Design review of an antibody Fv against a Lachnospiraceae poly(A) polymerase

The target is poly(A) polymerase from Lachnospiraceae, possibly a single domain: MKIDKVKDIDQLFEVVDGCDGGVTLVTTEGDRLNIKSKLTQYVALSYIFTAGSRIGEMELLADKPEDEAKLKAYIDSQSK

The starting Fv, numbered sequentially along each chain, is: VH: EVKLVESGGGLVQPGGSLRLACATSGFTSNMGLTSWVRQPPGKALEWLGFIGKLGRSETTEYSASVKGRFTISRDNSQSSLYLQMNTLRAEDSATYYCARDLFGIPATFPYWGQGTLVTVSA VL: DIVMTQSPSSLAVSAGEKVTMNCKSSQSLLRRISGKNQLAWYQQKPGQSPKLLIYWASTRESGVPDRFTGSGSGTDFALTISSVQAEDLAVYYCKQAYETITFGGGTKLEIK

This is the structural model for those sequences.
């Protein structure tokens, strides 16, 4: 799944927090960030505010199928 | 001037509880994280957890070593944060520091308090 | 968790000598999106709180003397003191913040 139009990063983290399994954010440069960690969410937020356009096309990977559905619903809501 | 001052350390018996405080002042932004870090005598530093704002929500996270026993909280009316330590064990004996980062340099601690000593013994 | 291994555990040198101490991580600390290694160095003098020296592996914190230099990337990092002074007597810790936060075991520097 890809997140190239994230309008509310707070809502993304709330959806991730509601997942039962692991969730990985893959950056455009190939970083694999464990965003079930609050520290990693904080680091990601800092990069978004300071790096700007470098967060454009990121990918979300869920370990569990039911979590993948939650993330897909969120991504679809961001595309309008 | 940015300051962090820990207090509340002392002698406590195994199984007991203790509440540490970290008085903060001089910070111009609420975006940073404040962490608790401990150091047993003669040993390395160990990060315990943090409290801070992620967007609109204030949140905490704990290291596996203390999760379930320790709780970090904040009292904005007193510019203080707290470490509540329950079910204390001998291995919790350490100097306890609070430390804070800057949002633009995340999880890097330019600010430290002086530390407060906790001794857990029978 | 990411394991941080520092070497040597201790060393003693004369004032004016150059020293290098090493820090290895069990996985890469490079965040590619920022180009920054999530590694910092701290100095802890006897009886004092830790003091930040270096962040992002090689960026010197404000007020830290030029004789302190951080280097390395990925999994291998070093702190170099080009001309050791008497006041550099301390334990030096590396710390990662790539995933959670873990400190190395420290390198104790003594001045002969």
């Amino acid at each position: 799944m890809k997140i190239d139009k994230v309008k509310d990063i707070d809502q993304l983290f709330e959806v991730v927090d509601g997942c039962d399994g692991g969730v990985t954010l893959v950056t455009t440069e190939g970083d694999r960030l464990n965003i079930k960690s609050k520290l990693t969410q904080y680091v990601a937020l800092s990069y978004i505010f300071t790096a700007g356009s470098r967060i454009g096309e990121m990918e979300l990977l869920a370990d569990k199928p039911e979590d993948e559905a939650k993330l897909k619903a969120y991504i679809d809501s961001q595309s309008k | 001037e940015v300051k962090l001052v820990e207090s509340g350390g002392g002698l406590v018996q195994p199984g007991g509880s203790l509440r540490l405080a970290c008085a903060t002042s001089g910070f111009t932004s609420n975006m940073g994280l404040t962490s608790w870090v401990r150091q047993p005598p003669g040993k390395a530093l160990e990060w315990l957890g943090f409290i801070g704002k992620l967007g609109r929500s204030e949140t905490t996270e704990y290291s596996a070593s203390v999760k379930g026993r320790f709780t970090i909280s904040r009292d904005n009316s007193q510019s203080s944060l707290y470490l509540q330590m329950n079910t204390l064990r001998a291995e919790d004996s350490a100097t306890y520091y609070c430390a804070r980062d800057l949002f633009g340099i995340p999880a890097t601690f330019p600010y430290w308090g002086q530390g407060t000593l906790v001794t857990v013994s029978a | 968790d990411i394991v941080m291994t520092q070497s040597p555990s201790s060393l003693a040198v004369s004032a004016g000598e150059k020293v290098t101490m090493n820090c290895k991580s069990s996985q890469s600390l490079l965040r590619r999106i920022s180009g920054k290694n999530q590694l910092a160095w701290y100095q802890q003098k006897p009886g004092q709180s830790p003091k930040l020296l270096i962040y992002w592996a090689s960026t010197r914190e404000s007020g830290v003397p030029d004789r302190f230099t951080g280097s390395g990337s990925g999994t291998d990092f070093a702190l170099t003191i080009s001309s050791v002074q008497a006041e550099d007597l301390a334990v030096y810790y590396c710390k990662q913040a790539y995933e959670t936060i873990t400190f190395g075991g420290g390198t104790k520097l003594e001045i002969k």

Every structure and binding outcome described here is computed rather than measured.

For the mutant with light-chain I33L and T100K, predicted affinity falls relative to the starting sequence. The leucine keeps isoleucine's contacts with target T27, D31 and Y47, and the lysine, like threonine, only grazes target L39. Heavy-chain E61 loses its hydrogen bonds to target S37 and the K38 backbone, which neither change obviously explains.

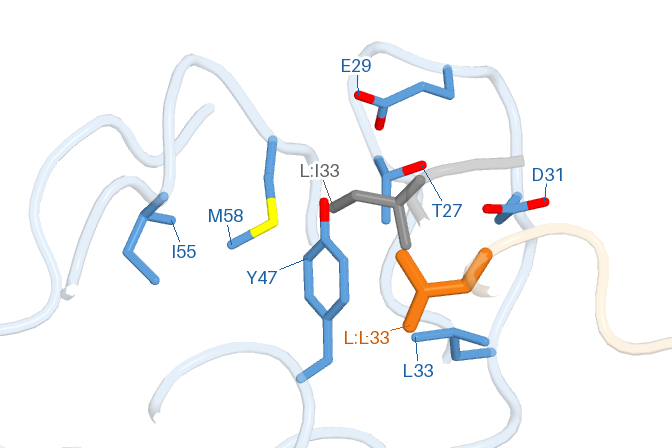
Light-chain I33L, with the old side chain gray, the new one orange, and target residues including T27, D31 and Y47 blue. The close-ups each come from a single predicted structure, whose polar contacts are dashed; the discussion ignores those that don't recur across predictions.

With heavy-chain G32D, L102Q and F103L and light-chain Y98K introduced, predicted affinity drops. In the parent sequence, heavy-chain F103 lies against target Y42, L45, S46 and F49, while the other replaced residues make only marginal contact. The mutant cannot be placed reliably, so the cause is unresolved.

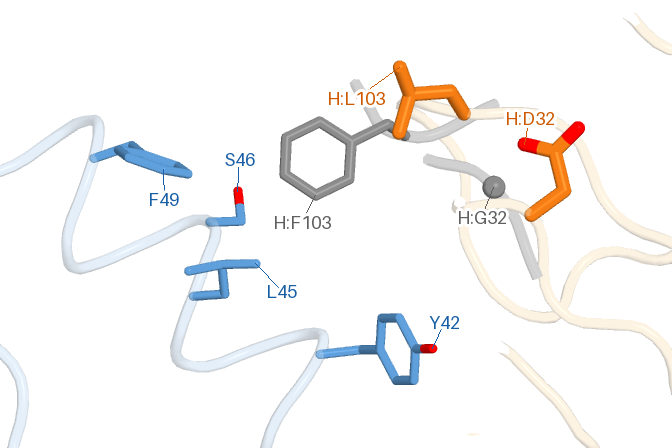
Heavy-chain F103L and G32D with target Y42, L45, S46 and F49.

If heavy-chain G55D and light-chain E99Y are introduced, the prediction is severely impaired binding. No dependable pose emerges. The tyrosine may forfeit the glutamate's hydrogen bond to target N34, or the aspartate may repel nearby target D10.

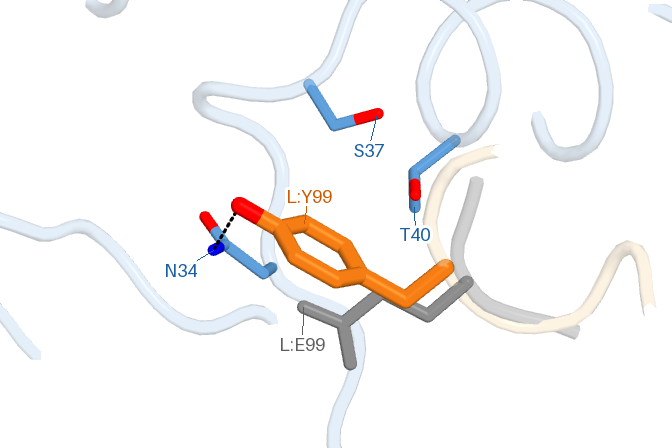
Light-chain E99Y with target N34, S37 and T40.

The binder bearing heavy-chain L33A and light-chain I33Y is predicted to outperform the parent sequence. The tyrosine retains isoleucine's contacts and adds packing against target D31, L33 and I48, suggesting that its ring fills this largely hydrophobic patch better. The smaller alanine still touches target Y42 and gains a backbone hydrogen bond to it, while heavy-chain F50 now reaches that ring too. Both changes carry forward, and either could be responsible.

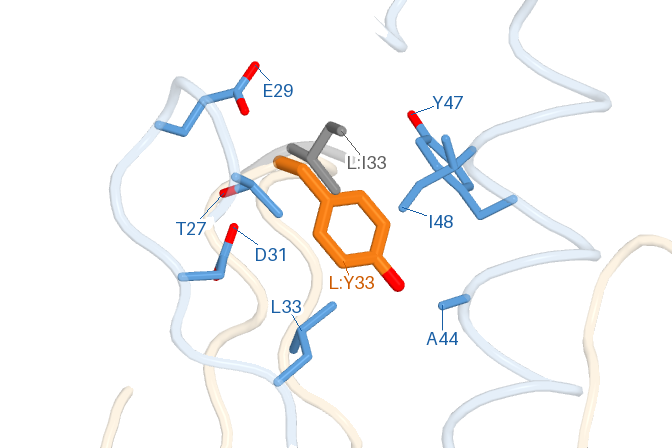
Light-chain I33Y with target T27, D31, L33, Y47 and I48.

For the mutant with heavy-chain F103W and light-chain Y33L, computed affinity falls sharply. The tryptophan covers target Y42, L45 and S46, where the phenylalanine now only skims S46. The leucine, however, gives up packing on target D31, L33 and I48, a loss that may outweigh its new contact with E29 and backbone hydrogen bond to Y47.

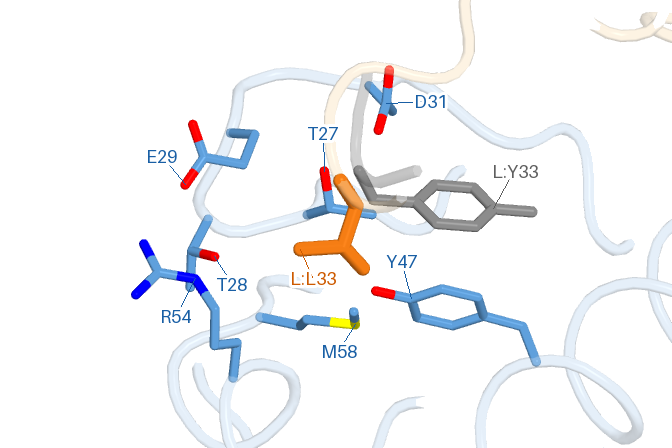
Light-chain Y33L with target T27, E29, D31 and Y47.

With heavy-chain A107F and light-chain Y98F introduced, modelled affinity declines. Heavy-chain F107 reaches target L39 and Y42, but heavy-chain A33 and D101 lose their hydrogen bonds to Y42, so the added bulk may disturb an existing fit. Light-chain position 98 also loses its faint target contacts.

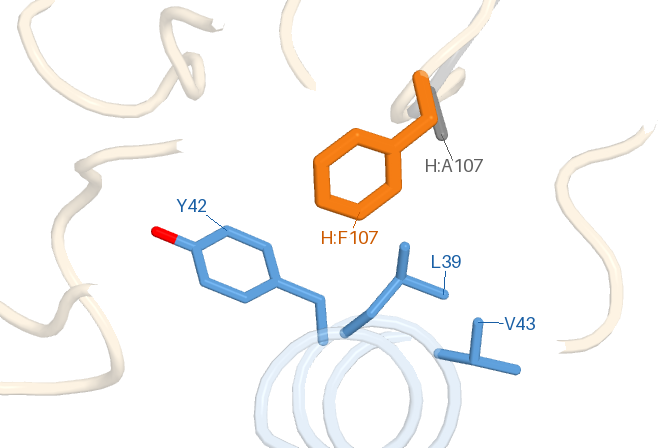
Heavy-chain A107F with target L39, Y42 and V43.

If heavy-chain G32A, F50D and R56K and light-chain I101T are introduced, binding is expected to be much weaker. The mutant has no trustworthy pose. In the parent sequence, heavy-chain F50 rests on target K38, L39 and Y42, and light-chain I101 on target L39, so smaller polar residues plausibly strip away hydrophobic cover.

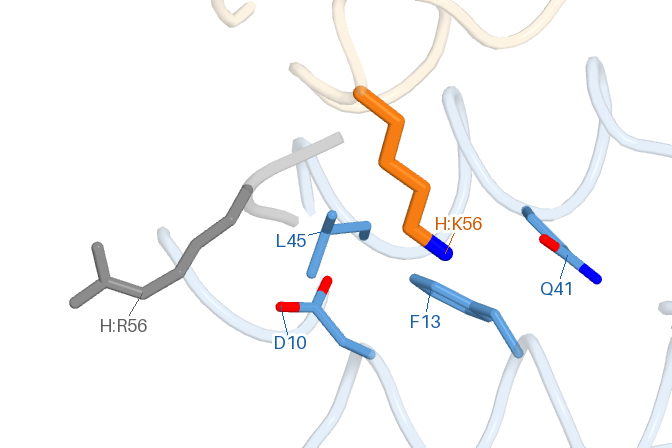
Heavy-chain R56K, laid onto the parent sequence's pose, with target D10, F13, Q41 and L45.

The binder bearing heavy-chain F103W and light-chain R31L outperforms the parent sequence in the predictions. The broad indole spans target Y42, L45, S46 and T50, and the leucine trades arginine's contact with target V43 for Y47. Heavy-chain P106 and light-chain K36 also meet Y47, and heavy-chain G104 gains a backbone hydrogen bond to target S46. Both changes are kept. The tryptophan's presence here suggests that light-chain Y33L caused the earlier setback.

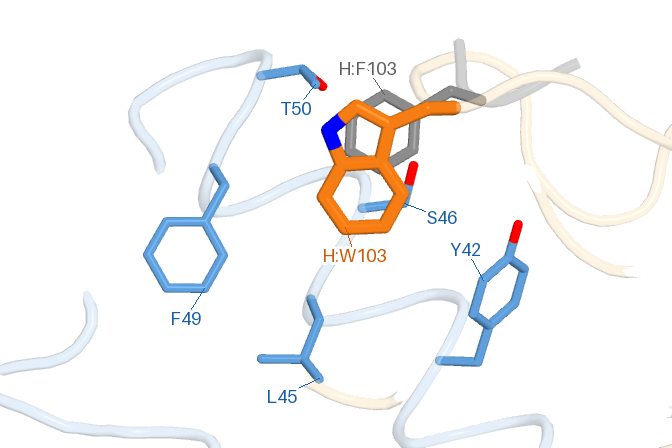
Heavy-chain F103W with target Y42, L45, S46, F49 and T50.

For the mutant with heavy-chain K53L and I105R and light-chain L31F and Y33E, predicted affinity falls. The heavy-chain positions stay peripheral, and the phenylalanine adds contact with target L33 and A44. The glutamate exchanges tyrosine's packing on target L33, A44 and Y47 for hydrogen bonds to T27, S53 and nearby backbone. It also sits close to target D31, where repulsion may cancel those gains.

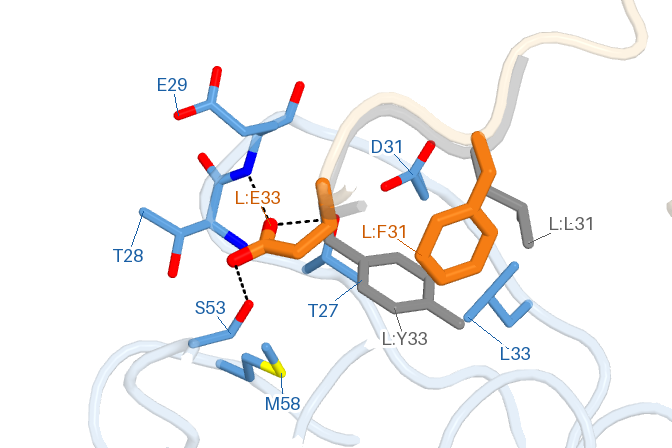
Light-chain Y33E and L31F with target T27, D31, L33 and S53.

With heavy-chain D101A and light-chain S34P introduced, computed affinity drops steeply. Alanine loses the aspartate's hydrogen bond and packing with target Y42. Proline still touches target Y47, but neighbouring light-chain Y33 leaves target T27 and L33, perhaps because proline constrains the loop. Either change could account for the drop.

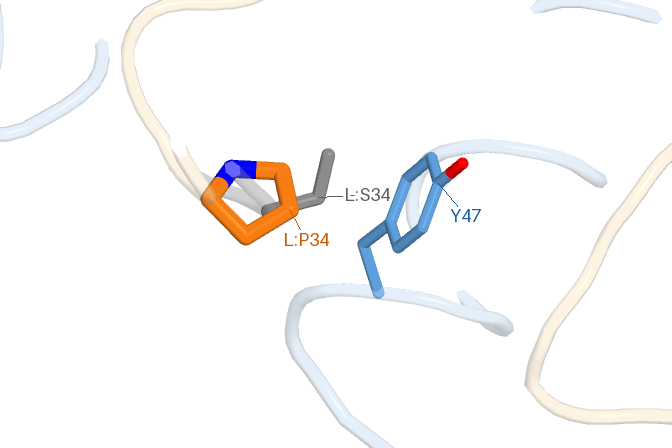
Light-chain S34P with target Y47.

If heavy-chain F50N, L54N, G104Y and P106Y are introduced, the forecast is a large loss of binding. The bound arrangement is uncertain. The asparagines replace hydrophobic groups around target L39, Y42 and L45, while the tyrosines may crowd a loop that lies close against target S46 and Y47.

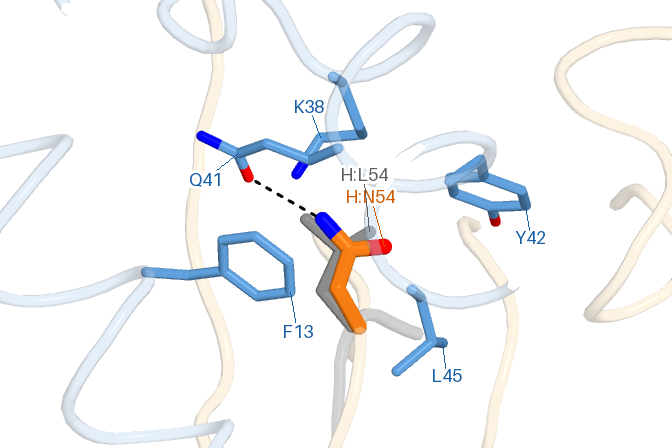
Heavy-chain L54N with target F13, Q41, Y42 and L45.

The binder bearing heavy-chain L54M and G104L is predicted to underperform the parent sequence. Methionine preserves the contacts with target Q41, Y42 and L45. The new leucine reaches target T50, and the backbone hydrogen bond to S46 shifts from heavy-chain position 104 to W103. Light-chain Y33 and W56 lose packing while light-chain L31 gains some, so the contacts give no clear explanation.

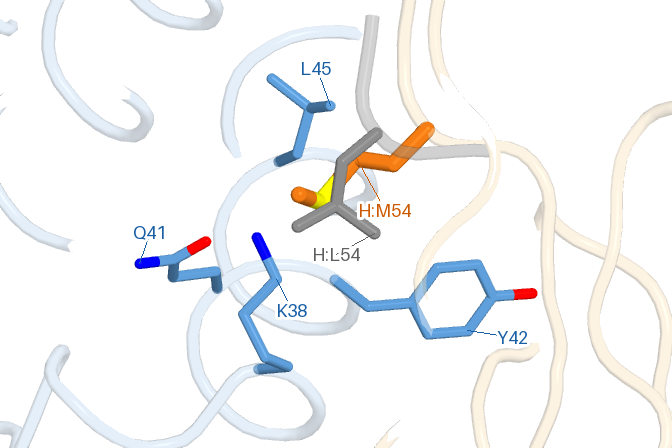
Heavy-chain L54M with target K38, Q41, Y42 and L45.

For the mutant with heavy-chain G104S and T108I and light-chain S34V and Q38L, predicted affinity rises. Valine and leucine maintain packing on target Y47, although glutamine's hydrogen bond disappears, and both new heavy-chain residues brush that ring. A less polar surround may suit Y47, though no change is tested alone. Light-chain Y33 leaves target L33, A44 and Y47, while heavy-chain L54 gains contact with target F13 and heavy-chain W103 takes over the hydrogen bond to S46. All four changes enter the parent sequence.

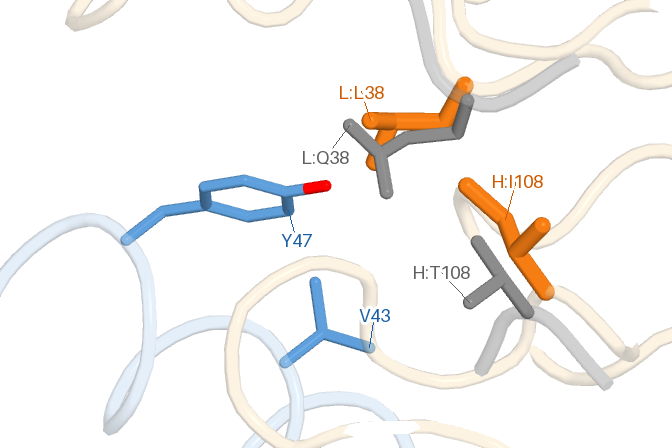
Light-chain Q38L and heavy-chain T108I with target V43 and Y47.

With heavy-chain W103N and P106R introduced, modelled affinity decreases. Asparagine keeps none of tryptophan's contacts with target Y42, L45, S46 and T50. Arginine retains target Y47 but loses proline's hold on Y42, V43 and S46. These polar replacements probably leave too much of the helical surface uncovered.

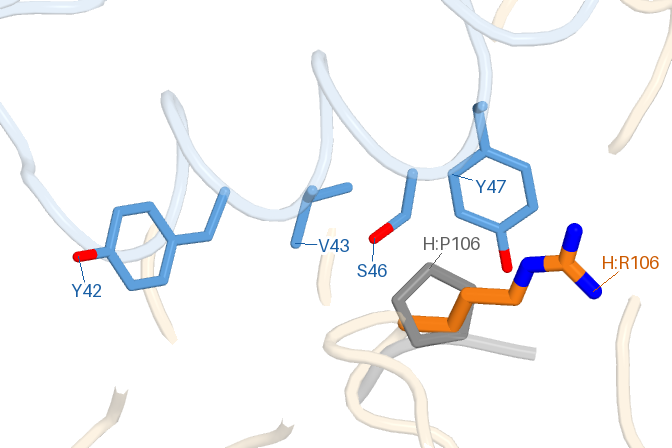
Heavy-chain P106R with target Y42, V43, S46 and Y47.

If heavy-chain D101S and I108L and light-chain L31Y and Y33D are introduced, binding is predicted to suffer greatly. Serine loses the hydrogen bond and packing with target Y42, and heavy-chain L108 makes no lasting contact. Light-chain Y31 gains target V43 and I48, but light-chain D33 abandons target I48 and M58 and brings a negative charge near D31. The lost bond and the repulsion both echo earlier mutants and are plausible causes.

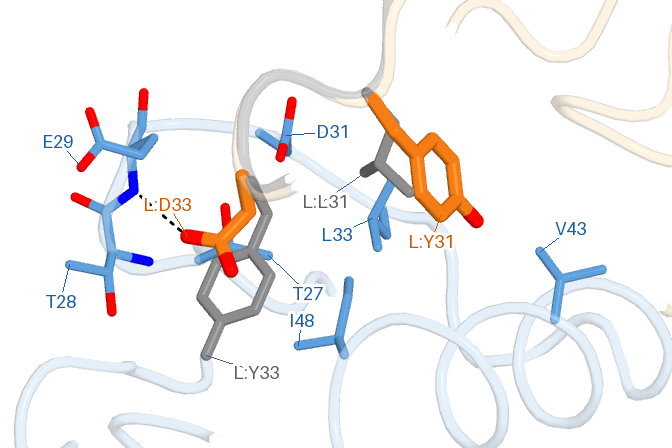
Light-chain Y33D and L31Y with target T27, E29, D31, V43 and I48.

The best design carries heavy-chain L33A, F103W, G104S and T108I with light-chain R31L, I33Y, S34V and Q38L. Its interface is confidently modelled, and it is predicted to bind far better than the starting Fv.

Its sequence is: VH: EVKLVESGGGLVQPGGSLRLACATSGFTSNMGATSWVRQPPGKALEWLGFIGKLGRSETTEYSASVKGRFTISRDNSQSSLYLQMNTLRAEDSATYYCARDLWSIPAIFPYWGQGTLVTVSA VL: DIVMTQSPSSLAVSAGEKVTMNCKSSQSLLLRYVGKNLLAWYQQKPGQSPKLLIYWASTRESGVPDRFTGSGSGTDFALTISSVQAEDLAVYYCKQAYETITFGGGTKLEIK

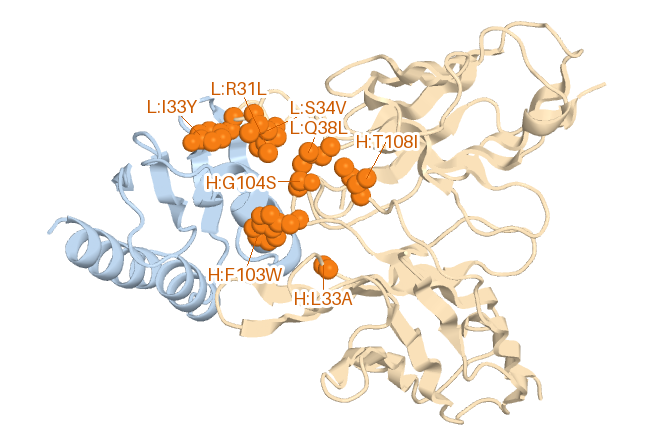
The final complex, with the target pale blue, the binder pale orange and side chains that differ from the start as orange spheres.

The predictions favor a binder that encloses target Y42 and Y47 with mostly hydrophobic side chains, though every preference is inferred from changes made in groups. Around target Y42, they favor heavy-chain residues that combine a small alanine at 33, a hydrogen-bonding aspartate at 101, aromatics at 50 and 103, leucine at 54 and proline at 106. Around target Y47, they favor aliphatic residues at light-chain 31, 34 and 38, with light-chain W56 supplying a hydrogen bond. Tyrosine fares best at light-chain 33, where it ends up against target T27, I48 and M58.

The favored design also covers target L39 with heavy-chain W47 and F50 and light-chain I101. Its polar anchors include heavy-chain R56 to target D10, heavy-chain E61 to target S37 and the adjoining backbone, and light-chain E99 to target N34.

The predictions argue against acidic residues facing target D31, polar replacements for the heavy-chain hydrophobic contacts, removal of heavy-chain D101, and bulky side chains at heavy-chain 104 or 107. New contacts appear to be a poor trade when they cost the hydrogen bonds to target Y42.